The target is aminodeoxychorismate lyase.

Target sequence: MYIYMNGQVIPKEEAKISPFDHGFLYGLGVFETFRTYDGHPFLLDDHLDRLQKGLQQLQIELSIQRTDVAQMLKELYEKNGWKNAYCRLNVSAGNGEIGLQVSPYTCPNVILFQKPLPPIGASSEKSIQFLQLRRNTPETNERLKSHHYLNNVAAKREIGEQASVEGVFLTEQGWVAEGIVSNVFWVKDDIVYTPAIETGILNGVTRQLVLRILRKAAIDVVEGLFTKEALLDADEIFLTNSIQEVVPVHRCEDRDLPGRTGKITLFLSNEYRKYTHFLWSQREL

Starting minibinder sequence: HLSEAQKELLEFFLEYLKNSGDPDDEETIKRLERILEEDSFDKDDEKIIDKAYNRIMSKIGDFDH

In silico complex, binder last:
């Protein structure tokens, strides 16, 4: 298996990171995960926009555009042979001295990982459970997709080896936030709800696309502050992420839900799949 | 009978789980192999397929939303 690292495609076993990389020492790195559909990197422009905002916030200097990533994907395809791939584009700060640094990082490490994915169209349902562990408050106005993953790892440990369960965080204030690896949406009386960005959630690329699709279809959507009782009383619940697309929820705690037969959930799943082979950005809708 | 898409999916699952070498997957692997051999599946088999999908996606470690 091959990865891209700093201008070269190499066997994963040959990849090395310096112990002085501040991504390793201090968690100063950001990443994007996306999926290729028959070679097409779905919503890559939106992923790169989010990546660039994170790089600017961390003062990591890197110019990386669609054409750079397309070249990386071409070279990786020549070695790995996957047209339907999980991709993790990872940028760490790069080397510095031991100690906290205020000056910009000018020599970051750039890595693109791949894994093969199930055939396009494969899906499943999940159940959700509310976590006792709360979602931490981000350091910035918008949450970064950074290397600081202790909150997620601790939440995954609370759920344990329940692969069909997504844990749902509440904020410290008790508002519904997000899943461990996904954003959460629900439907009540034909209105779609999702937590607002002000709750400190990651503004998922898939979440943004789903909001765009709903608004284009003239389906009422509310972003806001909600207690867990809103999910407990929902008609439909679904999760979103860039790899699993729209994930139907068939059970919330002890309450059964329609799952993949939910009217709005099914509509969104079908709409999502129309775009996977050609959209670069949700702005194109 | 299984569709071509269903066979492709089951073959992907089997290859992935066998290559990961996790002993906790041995029973799932046997169940999936039987579904391919019988060239059909029922509602109980659908649950096994959904479980295999979720297990594989958990091993991929998707943290991007």
């Amino acid at each position: 298996m091959y990865i891209y690292m700093n201008g070269q495609v190499i066997p994963k076993e040959e990849a090395k990171i310096s112990p002085f990389d501040h991504g390793f020492l201090y968690g100063l790195g950001v990443f994007e995960t996306f999926r290729t559909y028959d070679g097409h990197p779905f919503l890559l422009d939106d992923h790169l926009d989010r990546l660039q905002k994170g790089l600017q916030q961390l003062q990591i200097e890197l110019s990386i555009q669609r054409t750079d990533v397309a070249q990386m994907l071409k070279e990786l395809y020549e070695k790995n042979g996957w047209k339907n791939a999980y991709c993790r584009l990872n940028v760490s700060a790069g080397n510095g001295e031991i100690g906290l640094q205020v000056s910009p990082y000018t020599c970051p490490n750039v890595i693109l990982f791949q894994k093969p994915l199930p055939p396009i169209g494969a899906s499943s349902e999940k159940s959700i459970q509310f976590l006792q562990l709360r979602r931490n408050t981000p350091e910035t106005n918008e949450r970064l997709k950074s290397h600081h993953y202790l909150n997620n790892v601790a939440a995954k440990r609370e759920i344990g080896e329940q692969a069909s369960v997504e844990g749902v965080f509440l904020t410290e204030q008790g508002w519904v936030a997000e899943g461990i690896v996904s954003n959460v949406f629900w439907v009540k009386d034909d209105i779609v709800y999702t937590p607002a960005i002000e709750t400190g959630i990651l503004n998922g690329v898939t979440r943004q696309l789903v909001l765009r699709i709903l608004r284009k279809a003239a389906i009422d959507v509310v972003e806001g502050l909600f207690t867990k009782e809103a999910l407990l009383d929902a008609d439909e619940i679904f999760l979103t992420n860039s790899i699993q697309e729209v994930v139907p929820v068939h059970r919330c705690e002890d309450r059964d839900l329609p799952g993949r037969t939910g009217k709005i959930t099914l509509f969104l799943s079908n709409e999502y799949r129309k775009y996977t082979h050609f959209l670069w950005s949700q702005r194109e809708l | 009978h299984l569709s071509e898409a269903q066979k492709e999916l089951l073959e992907f699952f089997l290859e992935y789980l066998k290559n990961s070498g996790d002993p906790d997957d041995e029973e799932t692997i046997k169940r999936l192999e039987r579904i391919l051999e019988e060239d059909s599946f029922d509602k109980d088999d659908e649950k096994i397929i959904d479980k295999a999908y979720n297990r594989i996606m958990s091993k991929i470690g998707d943290f991007d939303h």

All structures and binding changes described here are computational predictions, not experimental observations.

## Mutant 1

F12R and F13M replace first-helix rings lying on target P116–P119, while D64N alters a tail aspartate paired with target R50. Introducing them is predicted to lower binding sharply. No reliable pose emerges, possibly because the proline-rich loop needs aromatic cover.

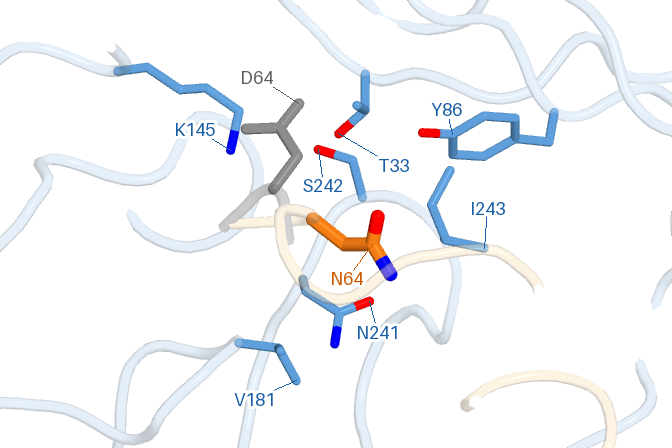
D64N near target T33, K145 and S242, with old side chains gray, new ones orange and target residues blue. Only one of the repeated predictions is pictured each time, with dashes for its possible hydrogen bonds; only those that persist from model to model count as bonds in the text.

## Mutant 2

L9F, D50H and D62Y change a leucine against target A122, a third-helix aspartate paired with target R260, and a tail residue grazing target V181. Predicted binding seems far weaker than for the baseline. The model cannot place this binder confidently, leaving the cause unresolved.

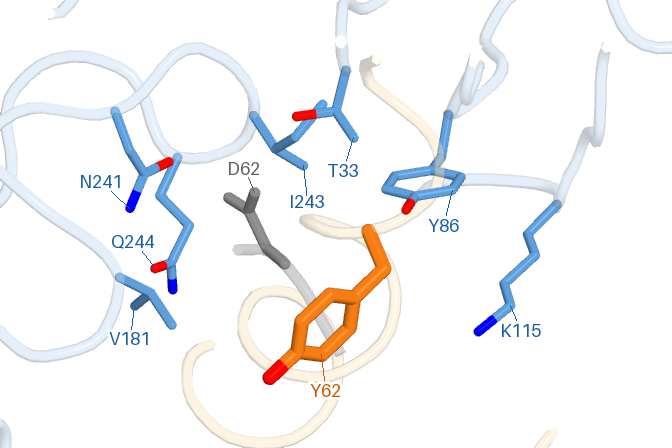
D62Y, overlaid on the earlier pose, near target T33, Y86 and V181.

## Mutant 3

M57I changes a methionine on target L117, P118 and Q244. It accompanies D62G and H65Q, the latter replacing a terminal histidine hydrogen-bonded to target E178. The set is computed to be neutral for binding and is not kept. Q65 retains that bond and adds a backbone bond to target V205, while I57 loses target L117, so the effects may cancel.

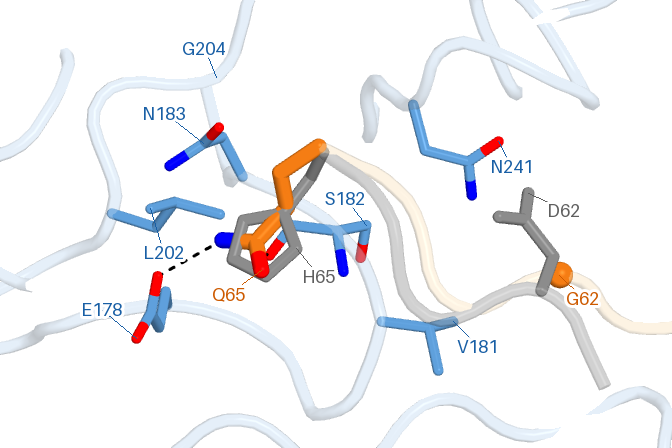
H65Q and D62G with target E178, V181, S182 and N183.

## Mutant 4

D50P alters the partner of target R260, I60L an isoleucine against target Y86, K115 and L117, and D62K a loosely engaged tail residue. Introducing them is expected to reduce binding greatly. The pose is uncertain, and proline may disrupt the third helix.

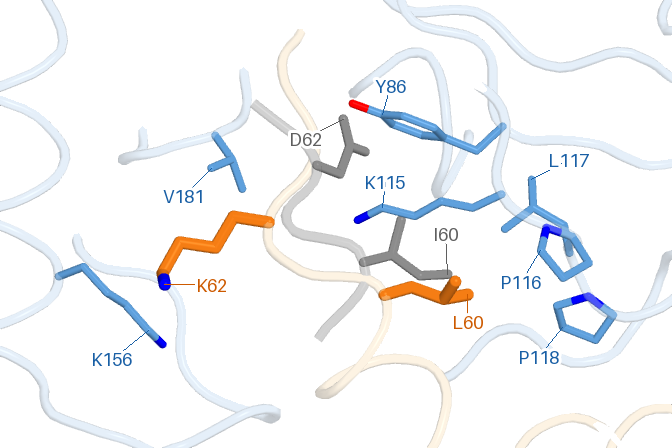
I60L and D62K near target Y86, K115 and L117.

## Mutant 5

M57F replaces the methionine on target L117 and P118, K59E a lysine grazing target K115, and D64N the partner of target R50. Modelled binding seems well below the baseline. Without a dependable pose, no contact explains the drop.

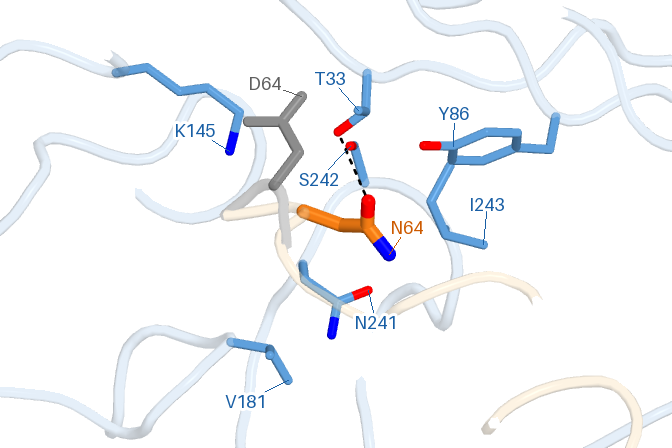
D64N beside target T33, N241 and S242.

## Mutant 6

D50N neutralizes an aspartate paired with target R260 but also close to target E125. D62G and H65Q return, at the tail positions near target V181 and E178. The combination is predicted to be favorable for binding and becomes the baseline.

N50 hydrogen-bonds to the backbone of target E125, Q65 again bonds to target V205, and binder F63 gains target N152. Relief of charge repulsion plausibly helps. However, mutant 3 shares both tail substitutions and carries M57I, so D50N is not isolated.

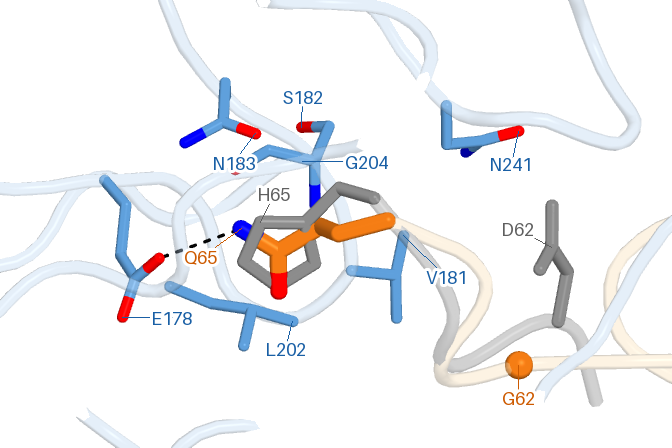
H65Q and D62G with target E178, S182, N183 and L202.

## Mutant 7

N19K changes a residue without steady target contact, D64N one bonded to target T33 and S242, and Q65K one bonded to target E178. Introducing them is predicted to leave binding intact, and the baseline stays. N64 preserves its hydrogen bonds, suggesting that charge is dispensable here. K65 forms a salt bridge with target E178, perhaps offset by its proximity to target R135.

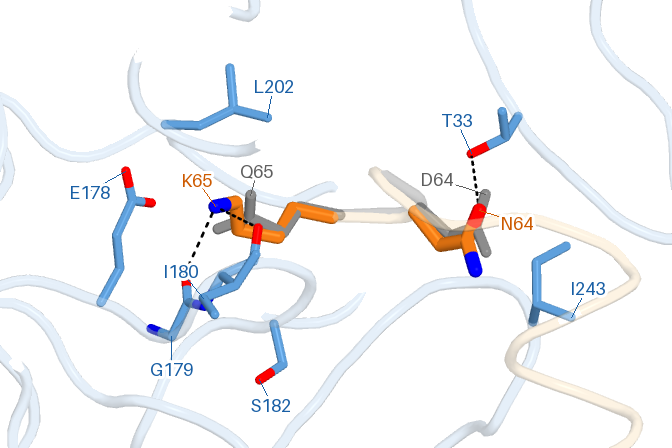
Q65K and D64N with target T33, E178 and S182.

## Mutant 8

N50K replaces the asparagine bonded to target E125, G62V a glycine grazing target V181, and F63I a ring against target F31, Y149 and N152. Computed binding strength seems far below the baseline. K50 loses the hydrogen bond, and I63 loses target Y149 and N152. New packing of V62 on target I243 and Q244 apparently cannot compensate.

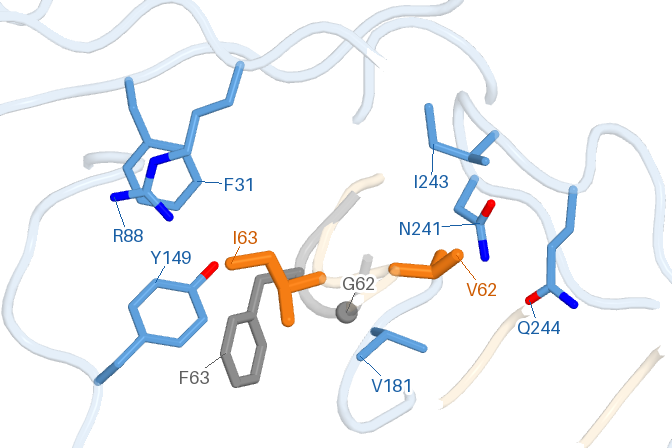
F63I and G62V with target F31, Y149, I243 and Q244.

## Mutant 9

N54L removes a third-helix amide hydrogen-bonded to target S124, E125 and S164. S58L changes a serine grazing target A163, and F63M the ring on target Y149. The set is predicted to be strongly unfavorable for binding. L58 packs on target A163 and M63 keeps target Y149, but L54 and binder N50 lose their hydrogen bonds. Leucine at 54 may add too little packing to repay that loss.

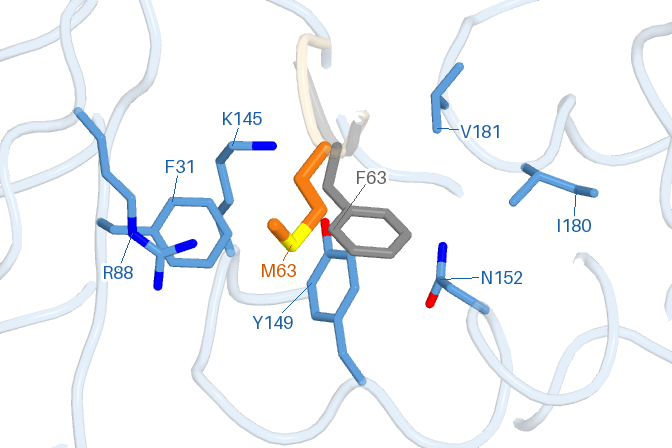
F63M near target F31, Y149 and N152.

## Mutant 10

F13W enlarges the ring on target P118, S58G trims the serine near target A163, and D64I replaces the aspartate bonded to target T33. Introducing them is expected to lower binding substantially. No trustworthy pose results, though isoleucine cannot supply a side-chain hydrogen bond and glycine may loosen the helix.

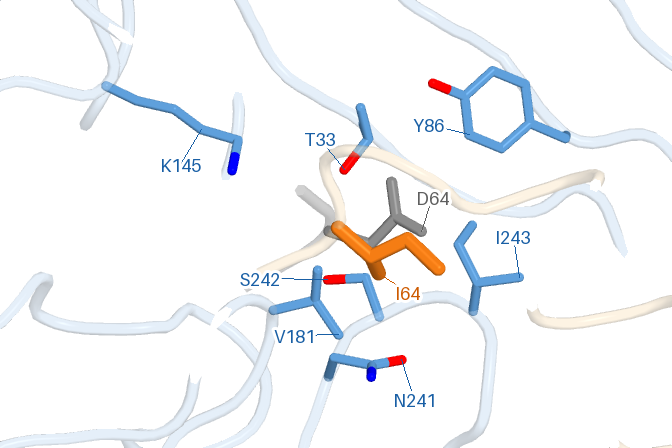
D64I near target T33, N241 and S242.

## Mutant 11

E8Y and F12Y alter residues lying on the target's P116–P119 loop, and N54M replaces the amide bonded to target S124 and S164. Predicted binding seems much weaker than for the baseline. Y8 loses steady contact, and Y12 trades target P116 and P118 for hydrogen bonds to target N84 and L117. M54 merely packs on the two serines, while binder N50 disengages. Both helices probably fit less well.

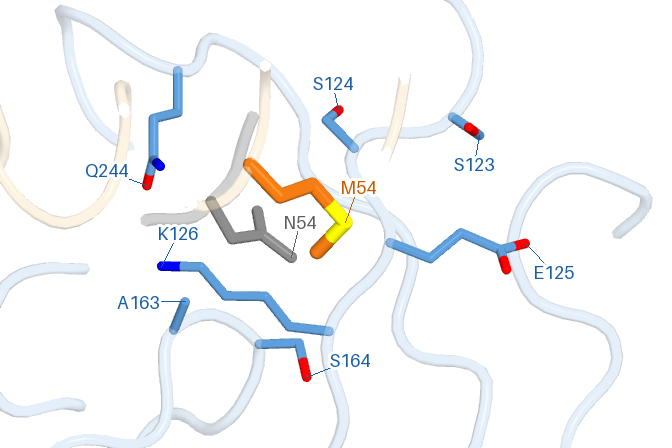
N54M near target S124, A163 and S164.

## Mutant 12

N50S shortens the residue bonded to target E125, K59E reverses a charge beside target K115, and F63L replaces the ring on target F31, Y149 and N152. The set is computed to be highly unfavorable for binding. E59 keeps its backbone bond and L63 retains target F31 and Y149. S50 appears too short to reach target E125, which may contribute, as may the lost salt bridge between binder R55 and target E161.

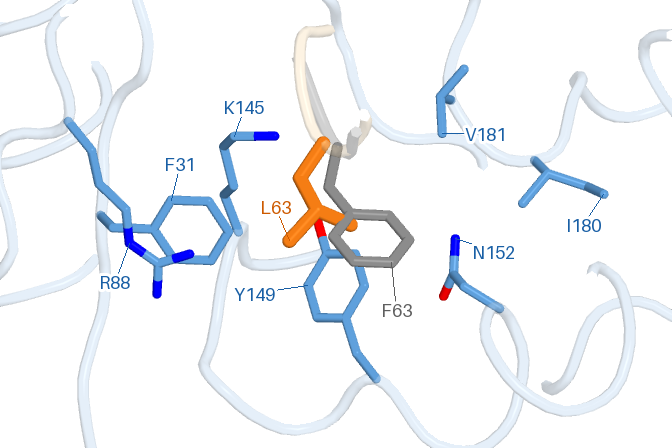
F63L with target F31, K145 and Y149.

## Mutant 13

L9R changes the leucine on target A122, K51D a lysine grazing target S164, and N54F the amide bonded to target S124, E125 and S164. Introducing them is predicted to raise binding, and this mutant becomes the baseline.

R9 hydrogen-bonds to the backbone of target P119, and D51 to target S164. F54 spans target S124–K126, A163 and S164 and reaches target Q244 and V247, which neither leucine nor methionine did. Broad packing and new polar bonds probably outweigh the lost asparagine bonds, although the credit cannot be divided.

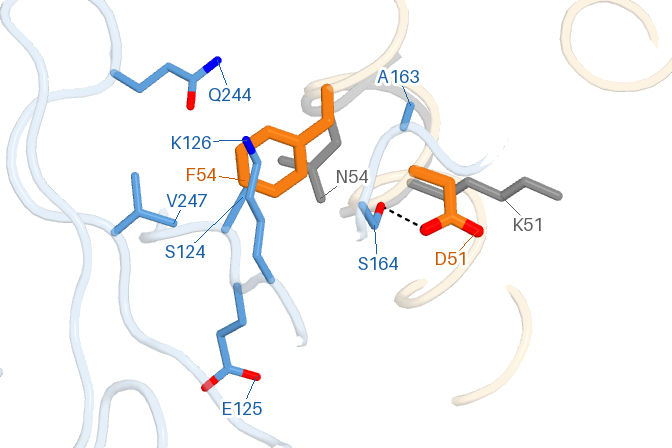
N54F and K51D with target S124, K126, S164, Q244 and V247.

## Mutant 14

S3T and S58D change serines without steady target contact, while Y53H replaces a ring on target P118 and S124. Modelled binding strength seems level with the baseline, which is retained. D58 gains a salt bridge with target K156, possibly balancing the loss of target P118 by H53 and reduced packing by binder M57.

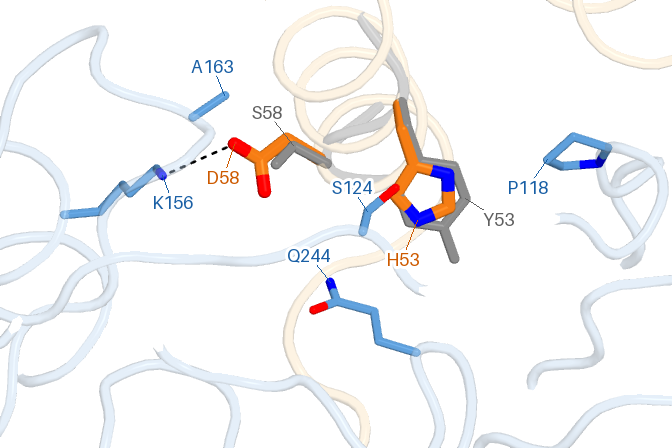
Y53H and S58D with target P118, S124 and K156.

## Mutant 15

R9A removes the arginine bonded to target P119, F54H the ring reaching target V247, and Q65E the amide bonded to target E178 and N183. The set is predicted to be very unfavorable for binding. A9 only brushes the target, and H54 gains hydrogen bonds but loses target V247. E65 abandons its hydrogen bonds and pairs with target K145, plausibly repelled by target E178.

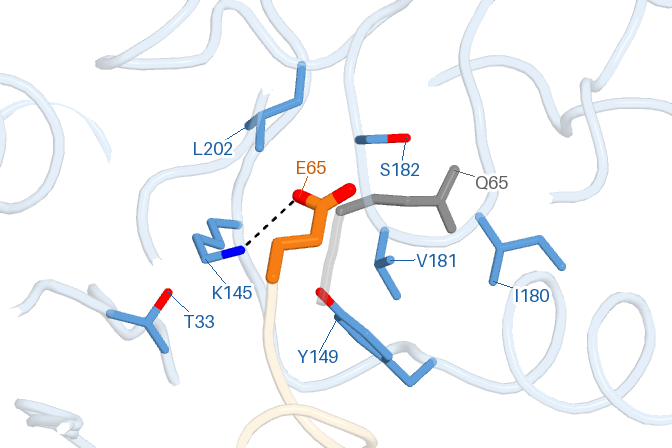
Q65E near target K145, V181 and S182, with the old binder overlaid on the new pose.

## Mutant 16

F13Y modifies the ring on target P118, K59L a residue whose backbone bonds to target K115, and F63L the ring on target Y149, N152 and V181. Introducing them is expected to preserve binding, and the baseline is unchanged. Y13 and L59 keep their contacts, and L63 packs on target F31 and Y149. This tolerance suggests that F63L alone does not explain mutant 12.

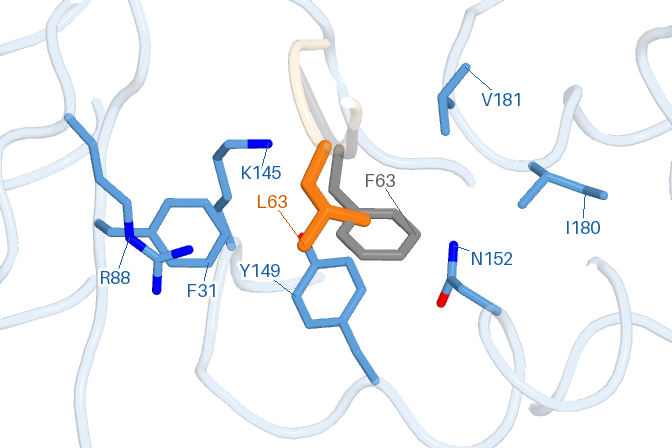
F63L beside target F31, Y149 and N152.

## Mutant 17

F12L shrinks the ring on target P116–P119, M57Q alters the methionine on target L117, P118 and I243, and D64E lengthens the aspartate bonded to target T33. Computed binding seems far weaker than for the baseline. L12 retains only target P119, Q57 only a hydrogen bond to target Q244, and E64 only its backbone bond to target S242. Lost nonpolar cover and an overlong tail side chain are likely contributors.

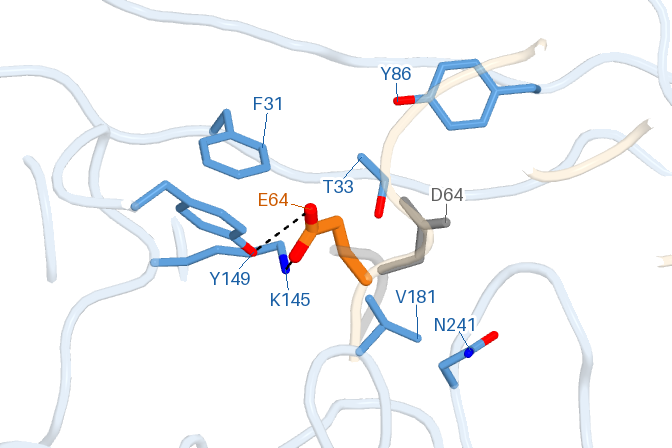
D64E near target T33, K145 and N241.

## Final design

Mutant 13 is the best design, carrying L9R, D50N, K51D, N54F, D62G and H65Q. It has a confidently modelled interface and is predicted to bind far better than the start.

Final sequence: HLSEAQKERLEFFLEYLKNSGDPDDEETIKRLERILEEDSFDKDDEKIINDAYFRIMSKIGGFDQ

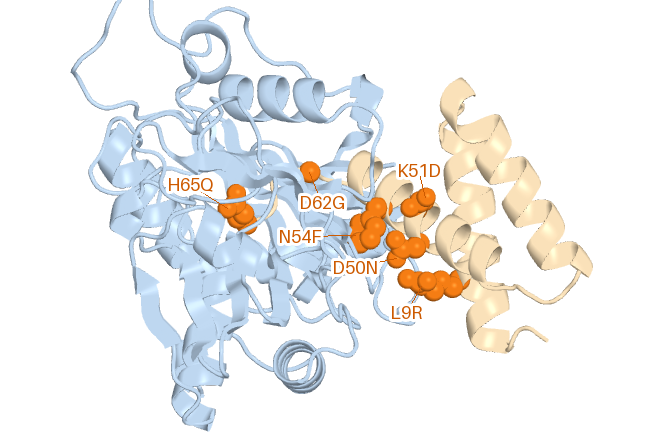
The final complex, with the target pale blue, the binder pale orange and substituted side chains as orange spheres.

The predictions favor nonpolar cover of the target's P116–P119 loop by binder F12, an aromatic residue at 13, M57 and I60, with R9 bonding to the loop's backbone. On the binder's third helix, they favor a neutral amide at 50 beside target E125, an aspartate at 51 for target S164, and a phenylalanine at 54 reaching target V247.

In the binder's tail, they favor glycine at 62, phenylalanine or leucine at 63 against target Y149, and aspartate or asparagine at 64 for target T33. Position 65 suits a hydrogen-bond donor to target E178, such as glutamine or lysine.

The changes to avoid are replacing F12, proline within the third helix, glutamine at 57, a longer or nonpolar residue at 64, and an acid at 65. Because every mutant combines substitutions, these preferences remain inferences.